Side-chain edits in a nanobody directed at a Phaeodactylibacter protein

The target is a thioredoxin-like fold domain-containing protein from Phaeodactylibacter, and the sequence used may be a single domain of it. The site consists of a partly hydrophobic helix face and the loop that follows it. All structures and effects on binding are computer predictions, not measurements.

Target sequence: MNKILVLGLGNSRHRQLFRQLEDVVRELDLTAPIEQVMDVETILASGVSSIPAIIVNGKVFFDGKTNPTRAELRRLFLSVLASPSEH

Starting nanobody: EVQLVESGGGLVQAGESLRLSCAASGSDGPLELDGWYRQPPGKQREGVAAIDIGDNAGYAESVKGRFAISKANAKNTVYLQMNSLRPEDTAVYYCKVQIRGVDYWGQGTQVTVSS

The predicted pose of the binder on its target:
């Protein structure tokens, strides 16, 4: 099961990103738990270079200066669902 | 080679202030996700404060309202202003800076707060 972490320190960008992510997961009818991480210890150890950030299954998926668009988030989750079969 | 020089620690009385500095040399930045950890005597290391490339700052609950993190990008330096110090703030303080995705850690500076 995919696990999605949203890292941030509670500013408006962080809250907006979290809400967008919740909306996209709901619209795609995905069962992917989304967890907010605001703990300074965890954020500092995460390997992200900017916040807010998205980590999926332990890998940094987004840590850019501006929030992704809804379309970019949708592509992100469709990419995860379309994970390649064994190679 | 990136090197970190921490300074500003020492022995103070409760209620006083200290300012920690962590200067990065050997690279021309920019500083990305930076912060301070501390390790109290006999306890596990804990995160204290973080600041990102956009100057968004966050704090552990135990230090909110008393500590302030900041940075001077021109000097590649991160600061921790520690006000209203308490005996429980006694710890070795470590800075962390991130440059081009790589984390660098300071060697630690002792802060001791006596009553």
């Amino acid at each position: 099961m995919n696990k999605i972490l949203v890292l941030g320190l509670g500013n408006s960008r962080h809250r907006q990103l979290f809400r967008q992510l919740e909306d996209v997961v709901r619209e795609l009818d995905l069962t992917a738990p989304i967890e907010q991480v605001m703990d300074v210890e965890t954020i500092l150890a995460s390997g992200v270079s900017s916040i807010p950030a998205i980590i999926v299954n332990g890998k940094v998926f987004f840590d850019g200066k501006t929030n992704p668009t809804r379309a970019e988030l949708r592509r992100l989750f469709l990419s995860v669902l379309a994970s390649p079969s064994e190679h | 080679e990136v090197q970190l020089v921490e300074s500003g620690g020492g022995l103070v009385q409760a209620g006083e202030s200290l300012r920690l500095s962590c200067a990065a040399s050997g690279s021309d930045g920019p500083l990305e996700l930076d912060g301070w950890y501390r390790q109290p005597p006999g306890k596990q290391r804990e995160g204290v404060a973080a600041i990102d490339i956009g100057d968004n700052a966050g704090y552990a609950e135990s230090v909110k309202g008393r500590f302030a993190i900041s940075k001077a990008n021109a000097k590649n330096t991160v600061y921790l202003q520690m006000n209203s110090l308490r005996p429980e703030d006694t710890a070795v303080y470590y800075c962390k800076v991130q440059i081009r995705g790589v984390d660098y850690w300071g060697q630690g500076t002792q802060v001791t707060v006596s009553s």

Residues are numbered sequentially along each chain, not by an antibody scheme. The target's helix presents Val40, Glu41, Ile43, Leu44 and Ala45, and its loop runs from Gly47 to Ile51, with Leu9 and Asp63 nearby. At the start, binder Leu33, Tyr37 and Ala50 lie against the helix, while binder Lys96 and Gln98 hydrogen-bond to the target backbone. All edits are in the binder, and each design is compared with its parent, the best design up to that point.

Design 1. The edit p.Asp103Glu lengthens an acidic CDR3 residue that only grazes target Leu44. It is predicted to be tolerated, with essentially no change in rank, and the parent is retained. Glu103 stays just as peripheral, although binder Leu33 loses contact with target Val48. An extra methylene at the rim probably finds little to engage.

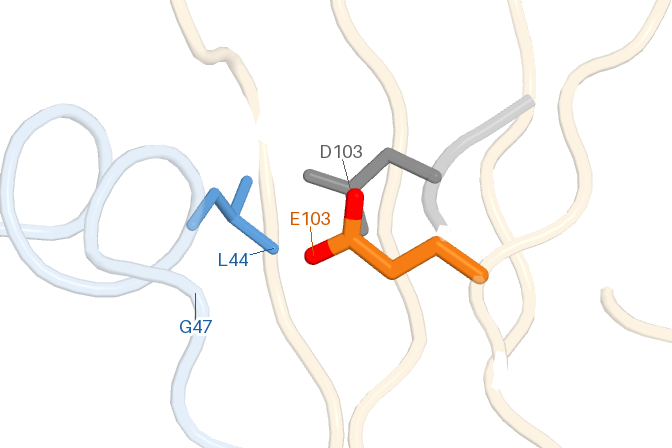
The site of p.Asp103Glu near target Leu44 and Gly47, with the old side chain gray, the new one orange and target residues blue. Throughout, dashed lines are the polar contacts of just the one model drawn; the discussion ignores those that don't recur across predictions.

Design 2. In CDR2, p.Ala50Trp replaces a methyl group resting on target Leu44 with an indole ring. The design ranks worse and is set aside. It cannot be placed reliably on the target, so its contacts are unknown, but the ring may be too bulky for the space beside the helix.

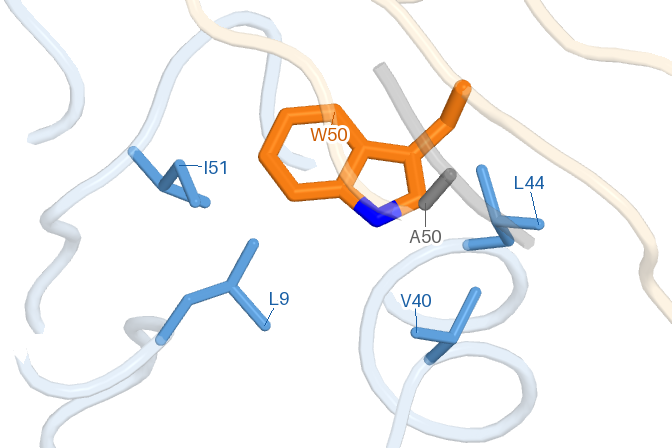
The edit p.Ala50Trp with target Leu9, Val40, Leu44 and Ile51.

Design 3. The edit p.Gly58Gln adds a side chain to a CDR2 position that lightly brushes target Leu9 and Val40. Predicted binding is stronger, and this design becomes the parent. Gln58 lies against target Leu9, Val40 and Ile43 and hydrogen-bonds to the backbone of target Met38, while binder Asn56 gains contact with target Leu9. In this parent, glutamine plausibly helps by covering nonpolar surface with its stem while its amide finds a polar partner.

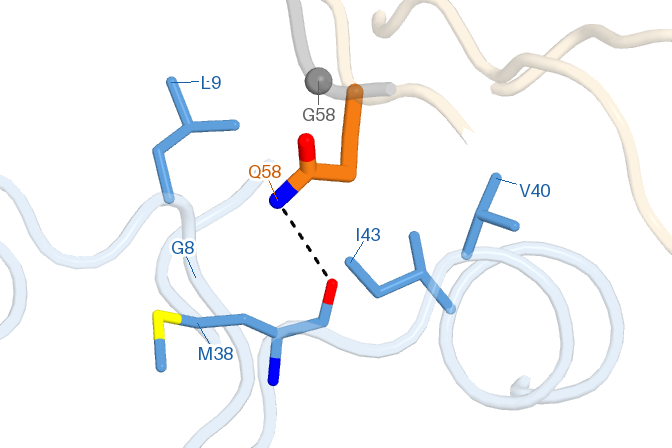
The edit p.Gly58Gln with target Gly8, Leu9, Met38, Val40 and Ile43.

Design 4. Two CDR2 edits are combined, p.Ala50Ser and p.Ile53Asp. In the parent, Ala50 touches target Leu44 and Ile53 touches target Lys65. The pair is predicted to be severely damaging and is not kept. No dependable complex emerges. Both edits make a nonpolar contact polar, which may be costly if the new group is buried without a partner, but their effects cannot be separated.

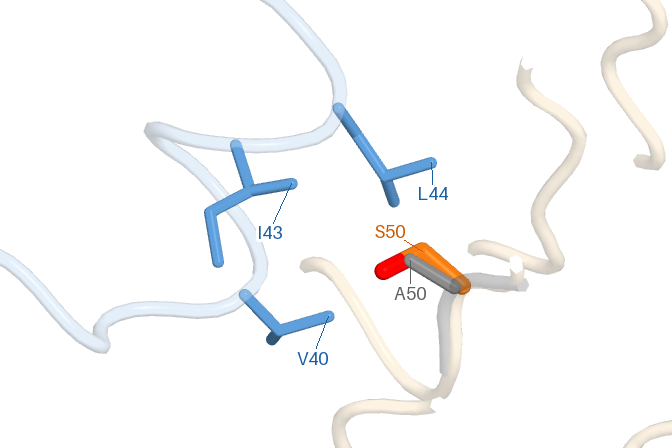
The edit p.Ala50Ser, laid onto the parent's pose, with target Val40, Ile43 and Leu44.

Design 5. The single edit p.Ala50Thr puts a branched, hydroxyl-bearing side chain at the contact with target Leu44. This design is predicted to bind far worse, so the parent stands. Its pose is uncertain. Together with the serine design, it suggests that a hydroxyl is poorly suited to this hydrophobic face, where it would shed water with little compensation.

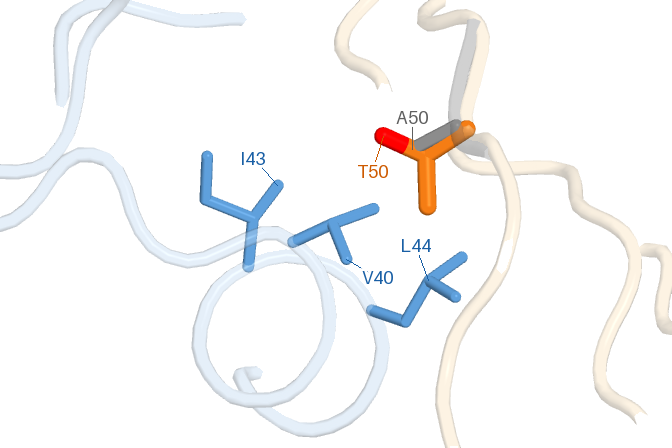
The edit p.Ala50Thr, laid onto the parent's pose, with target Val40, Ile43 and Leu44.

Design 6. In CDR3, p.Gln98Ile exchanges an amide that hydrogen-bonds to the backbone of target Val48 for a branched hydrocarbon. Predicted binding is much weaker, and the edit is dropped. The model gives no trustworthy placement. Isoleucine cannot make the side-chain hydrogen bond, so the likely cost is a lost anchor on the target loop.

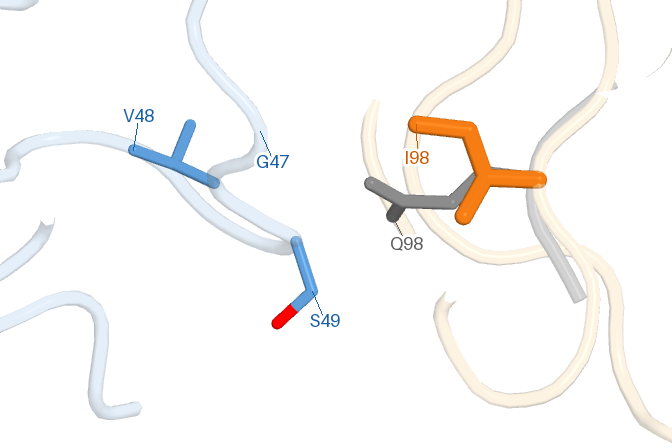
The edit p.Gln98Ile, laid onto the parent's pose, with target Gly47, Val48 and Ser49.

Design 7. The edits are p.Ala50Val, p.Ile53Met and p.Gln58Val, all in CDR2. Ala50 touches target Leu44, Ile53 touches target Lys65, and Gln58 covers target Leu9, Val40 and Ile43 while bonding to the Met38 backbone. The combination ranks worse and is not carried forward. Val50 extends its reach to target Val40 and Ile43, but Met53 has no consistent partner and Val58 retains only target Leu9 and Val40. Binder Glu32 and Leu33 also lose target Ser49 and Val48, respectively. These losses may outweigh the wider contact at position 50.

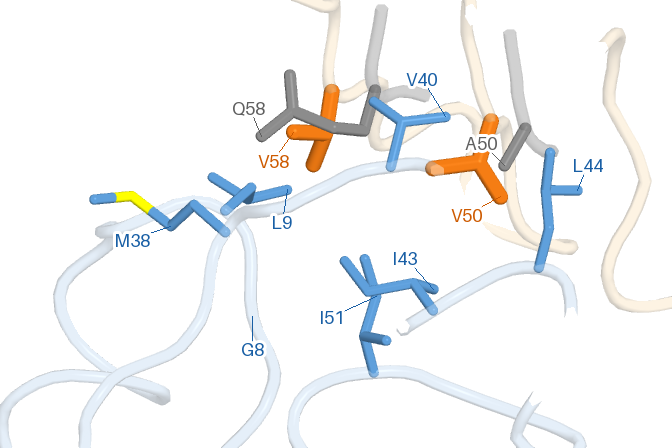
The edits p.Gln58Val and p.Ala50Val with target Gly8, Leu9, Met38, Val40, Ile43, Leu44 and Ile51.

Design 8. Here CDR2 receives p.Asp52Glu, p.Asn56Gln and p.Tyr59Trp. Asp52 lies against target Ser50 and Ile51 and hydrogen-bonds to the Ile51 backbone, Asn56 meets target Leu9, and Tyr59 skims target Val40. The design ranks far below the parent and is discarded. Its binding mode is unresolved. Each edit is chemically conservative but adds size, and a longer acid at position 52 could misplace the backbone bond, although no edit is isolated.

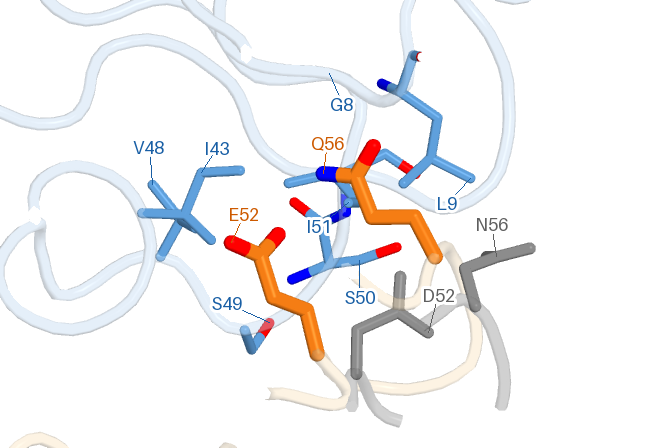
The edits p.Asp52Glu and p.Asn56Gln, laid onto the parent's pose, with target Gly8, Leu9, Ile43 and Val48 to Ile51.

Design 9. The edits p.Ile53Gln and p.Gln98Glu alter the residues that touch target Lys65 and bond to the target Val48 backbone, respectively. Together they are predicted to be very damaging, and neither is kept. The complex is not modelled with confidence. Glutamate has the shape of glutamine but, when charged, cannot donate a hydrogen bond, which would matter if the partner is a backbone carbonyl. The change at position 53 may also contribute.

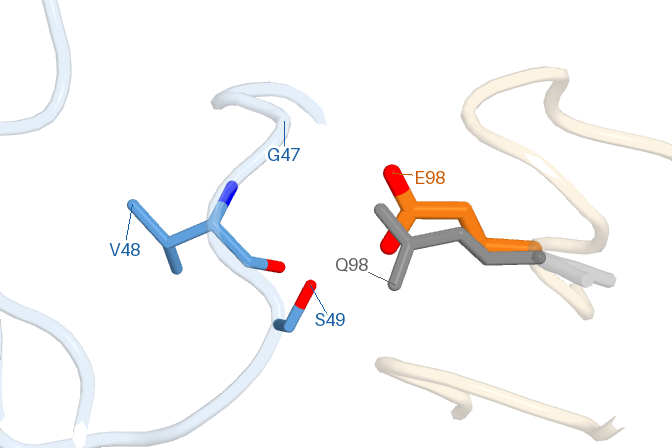
The edit p.Gln98Glu with target Gly47, Val48 and Ser49.

Design 10. This design combines p.Leu33Met and p.Gly35His in CDR1 with p.Tyr59Lys in CDR2. Leu33 contacts target Ile43, Val48 and Ser49, whereas Gly35 and Tyr59 only brush target Leu44 and Val40, respectively. Predicted binding is far weaker, leaving the parent unchanged. No reliable pose is found. A ring in place of glycine might crowd target Leu44, but the other edits could share responsibility.

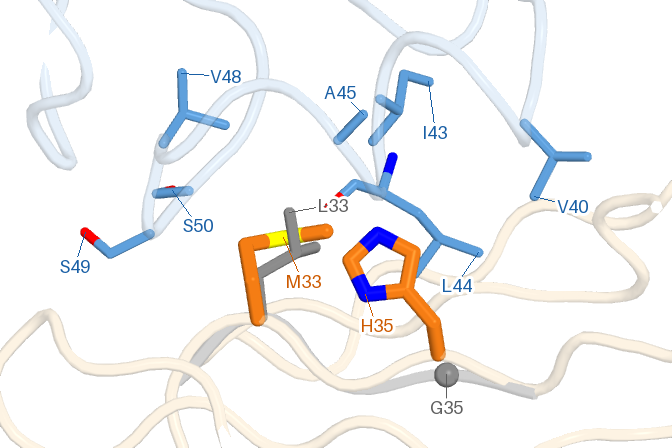
The edits p.Leu33Met and p.Gly35His, laid onto the parent's pose, with target Val40, Ile43 to Ala45 and Val48 to Ser50.

Design 11. The edits p.Leu33Met, p.Ala50Leu and p.Gly101Arg span the three CDRs. Leu33 contacts target Ile43, Val48 and Ser49, Ala50 touches target Leu44, and Gly101 has no persistent partner. The set is predicted to be advantageous and becomes the parent. Met33 adds target Leu44 and Ser50 to its contacts, Leu50 spreads over target Val40, Ile43 and Leu44, and Arg101 forms a salt bridge with target Asp63. Hydrogen bonds are lost between the binder Gly47 backbone and target Glu41, and between binder Gln58 and target Met38. Fuller hydrophobic coverage and the charge pair probably more than compensate, though credit belongs to the set. The result also suggests that Met33 alone does not explain design 10.

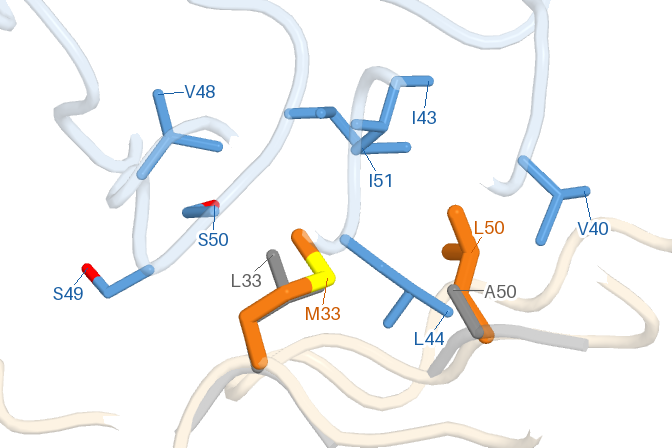
The edits p.Leu33Met and p.Ala50Leu with target Val40, Ile43, Leu44 and Val48 to Ile51.

Design 12. In CDR2, p.Gln58Gly restores the original glycine and p.Tyr59Leu changes its neighbor. Gln58 now touches only target Leu9 and Val40, and Tyr59 grazes target Val40. The design is predicted to bind better and takes over as the parent. Gly58 only brushes its former partners, Leu59 remains marginal, and binder Asn56 loses target Leu9, so the contacts do not explain the gain. Glutamine may have become dispensable once its hydrogen bond was gone and Leu50 covered the helix.

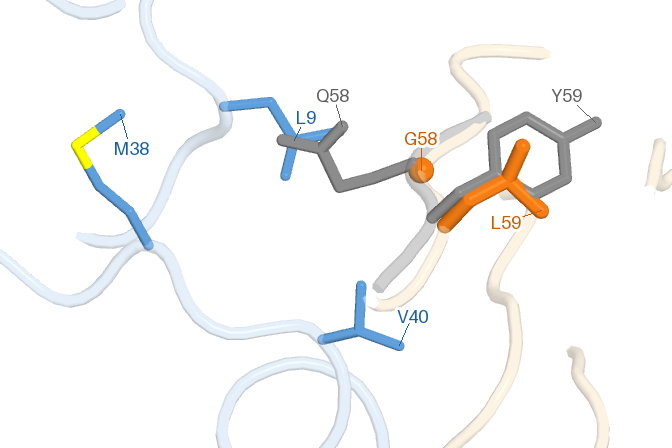
The edits p.Gln58Gly and p.Tyr59Leu with target Leu9, Met38 and Val40.

Design 13. The edit p.Gly35Phe introduces an aromatic ring where the CDR1 glycine makes faint contact with target Leu44. This design ranks much worse and is not retained. It has no credible placement on the target. Glycine probably leaves room for the target's leucine or for neighboring binder side chains, a reading that also fits the histidine in design 10.

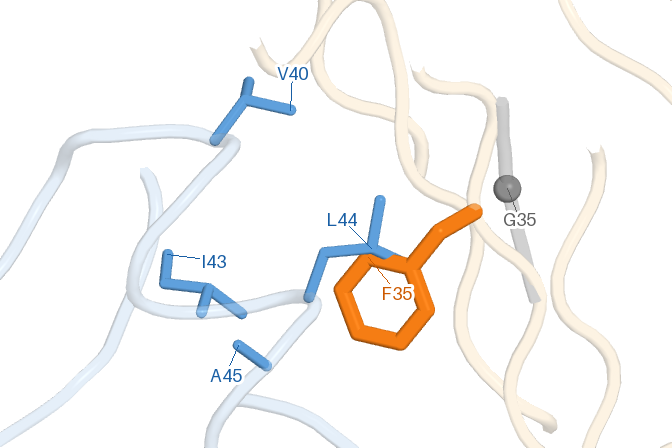
The edit p.Gly35Phe, laid onto the parent's pose, with target Val40, Ile43, Leu44 and Ala45.

Design 14. The edits p.Leu50Ala, p.Leu59Tyr and p.Arg101Gly restore starting residues. In the parent, Leu50 covers target Val40, Ile43 and Leu44, Leu59 skims target Val40, and Arg101 pairs with target Asp63 and bonds to the target Gly47 backbone. Predicted binding is much weaker, and the parent is kept. Ala50 reaches only target Leu44, Tyr59 stays peripheral, and Gly101 makes no lasting contact. Met33 is still present and appears unable to sustain the gains alone, while the three reverted positions matter as a group.

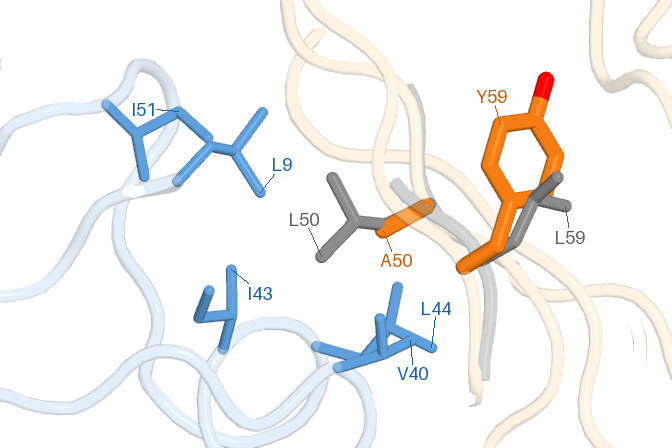
The edits p.Leu50Ala and p.Leu59Tyr with target Leu9, Val40, Ile43, Leu44 and Ile51.

Design 15. The edits are p.Met33Asp, p.Gly35Leu and p.Leu50Pro. Met33 spans target Ile43, Leu44 and Val48 to Ser50, Gly35 brushes target Leu44, and Leu50 covers target Val40, Ile43 and Leu44. The design is predicted to bind far worse and is set aside. Its pose cannot be established. A charge against hydrophobic surface, bulk at position 35 and a proline that may distort the binder's strand are each plausible causes.

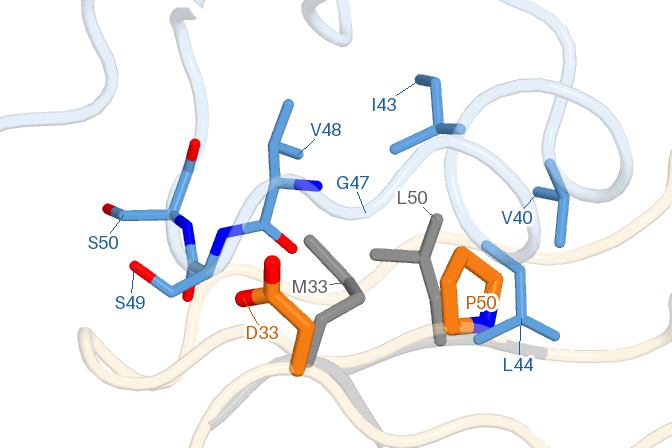
The edits p.Met33Asp and p.Leu50Pro, laid onto the parent's pose, with target Val40, Ile43, Leu44 and Gly47 to Ser50.

Design 16. The edit p.Met33Ser shortens the residue that spans the target's helix and loop, and p.Gln98Leu replaces the amide now bonded to the target Gly47 backbone. The pair is predicted to be strongly damaging and is not adopted. Ser33 keeps only target Ser49, while Leu98 rests against target Gly47 and Ser49 without a hydrogen bond. Lost hydrophobic coverage and the missing bond probably both contribute, the latter in keeping with design 6.

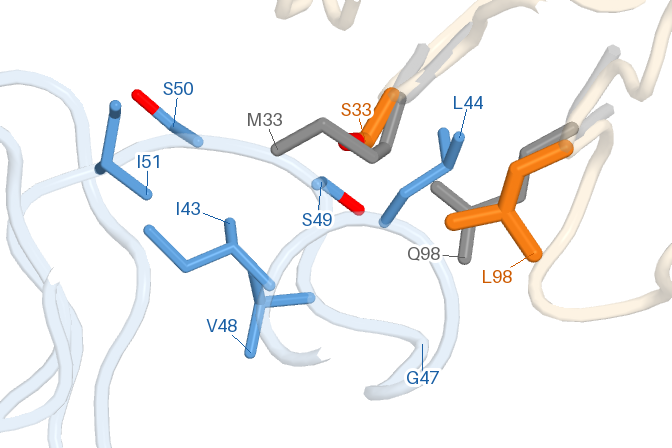
The edits p.Met33Ser and p.Gln98Leu with target Ile43, Leu44 and Gly47 to Ile51.

The best design overall is design 12, which carries p.Leu33Met, p.Ala50Leu, p.Tyr59Leu and p.Gly101Arg relative to the start. It ranks far better than the starting nanobody, and its interface is predicted with confidence.

Final sequence: EVQLVESGGGLVQAGESLRLSCAASGSDGPLEMDGWYRQPPGKQREGVALIDIGDNAGLAESVKGRFAISKANAKNTVYLQMNSLRPEDTAVYYCKVQIRRVDYWGQGTQVTVSS

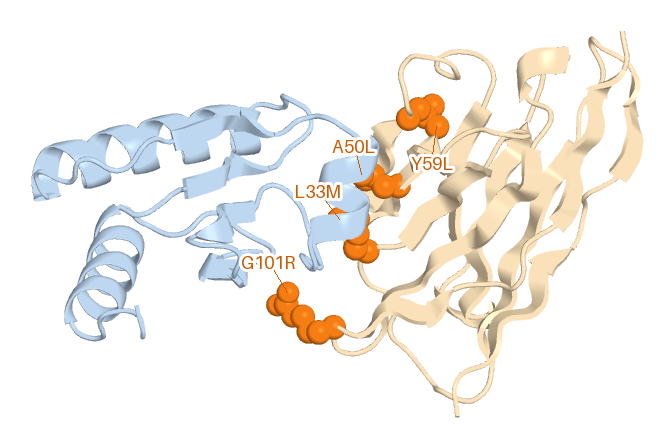
The final complex, with the target pale blue, the binder pale orange and side chains that differ from the start shown as orange spheres.

For this target, the predictions favor hydrophobic coverage of the helix at Val40, Ile43 and Leu44, surrounded by polar anchors. Flexible, nonpolar side chains of medium size provide that coverage at binder positions 33 and 50, as methionine and leucine, with binder Tyr37 alongside. Among the anchors, binder Gln98 has the most direct support and bonds to the target loop's backbone. Binder Lys96 bonds to the target Leu44 backbone, binder Asp52 and the Ile53 backbone engage target Ser49 to Ile51, and binder Arg101 pairs with target Asp63, although none of these is tested alone. The value of glutamine at binder position 58 seems to depend on its neighbors, and the preference for leucine at 59 is neither isolated nor explained. The predictions argue against replacing binder Gly35 with a bulky residue, placing a hydroxyl or a large ring at position 50, using a short polar residue at 33, or giving up the hydrogen-bond donor at 98.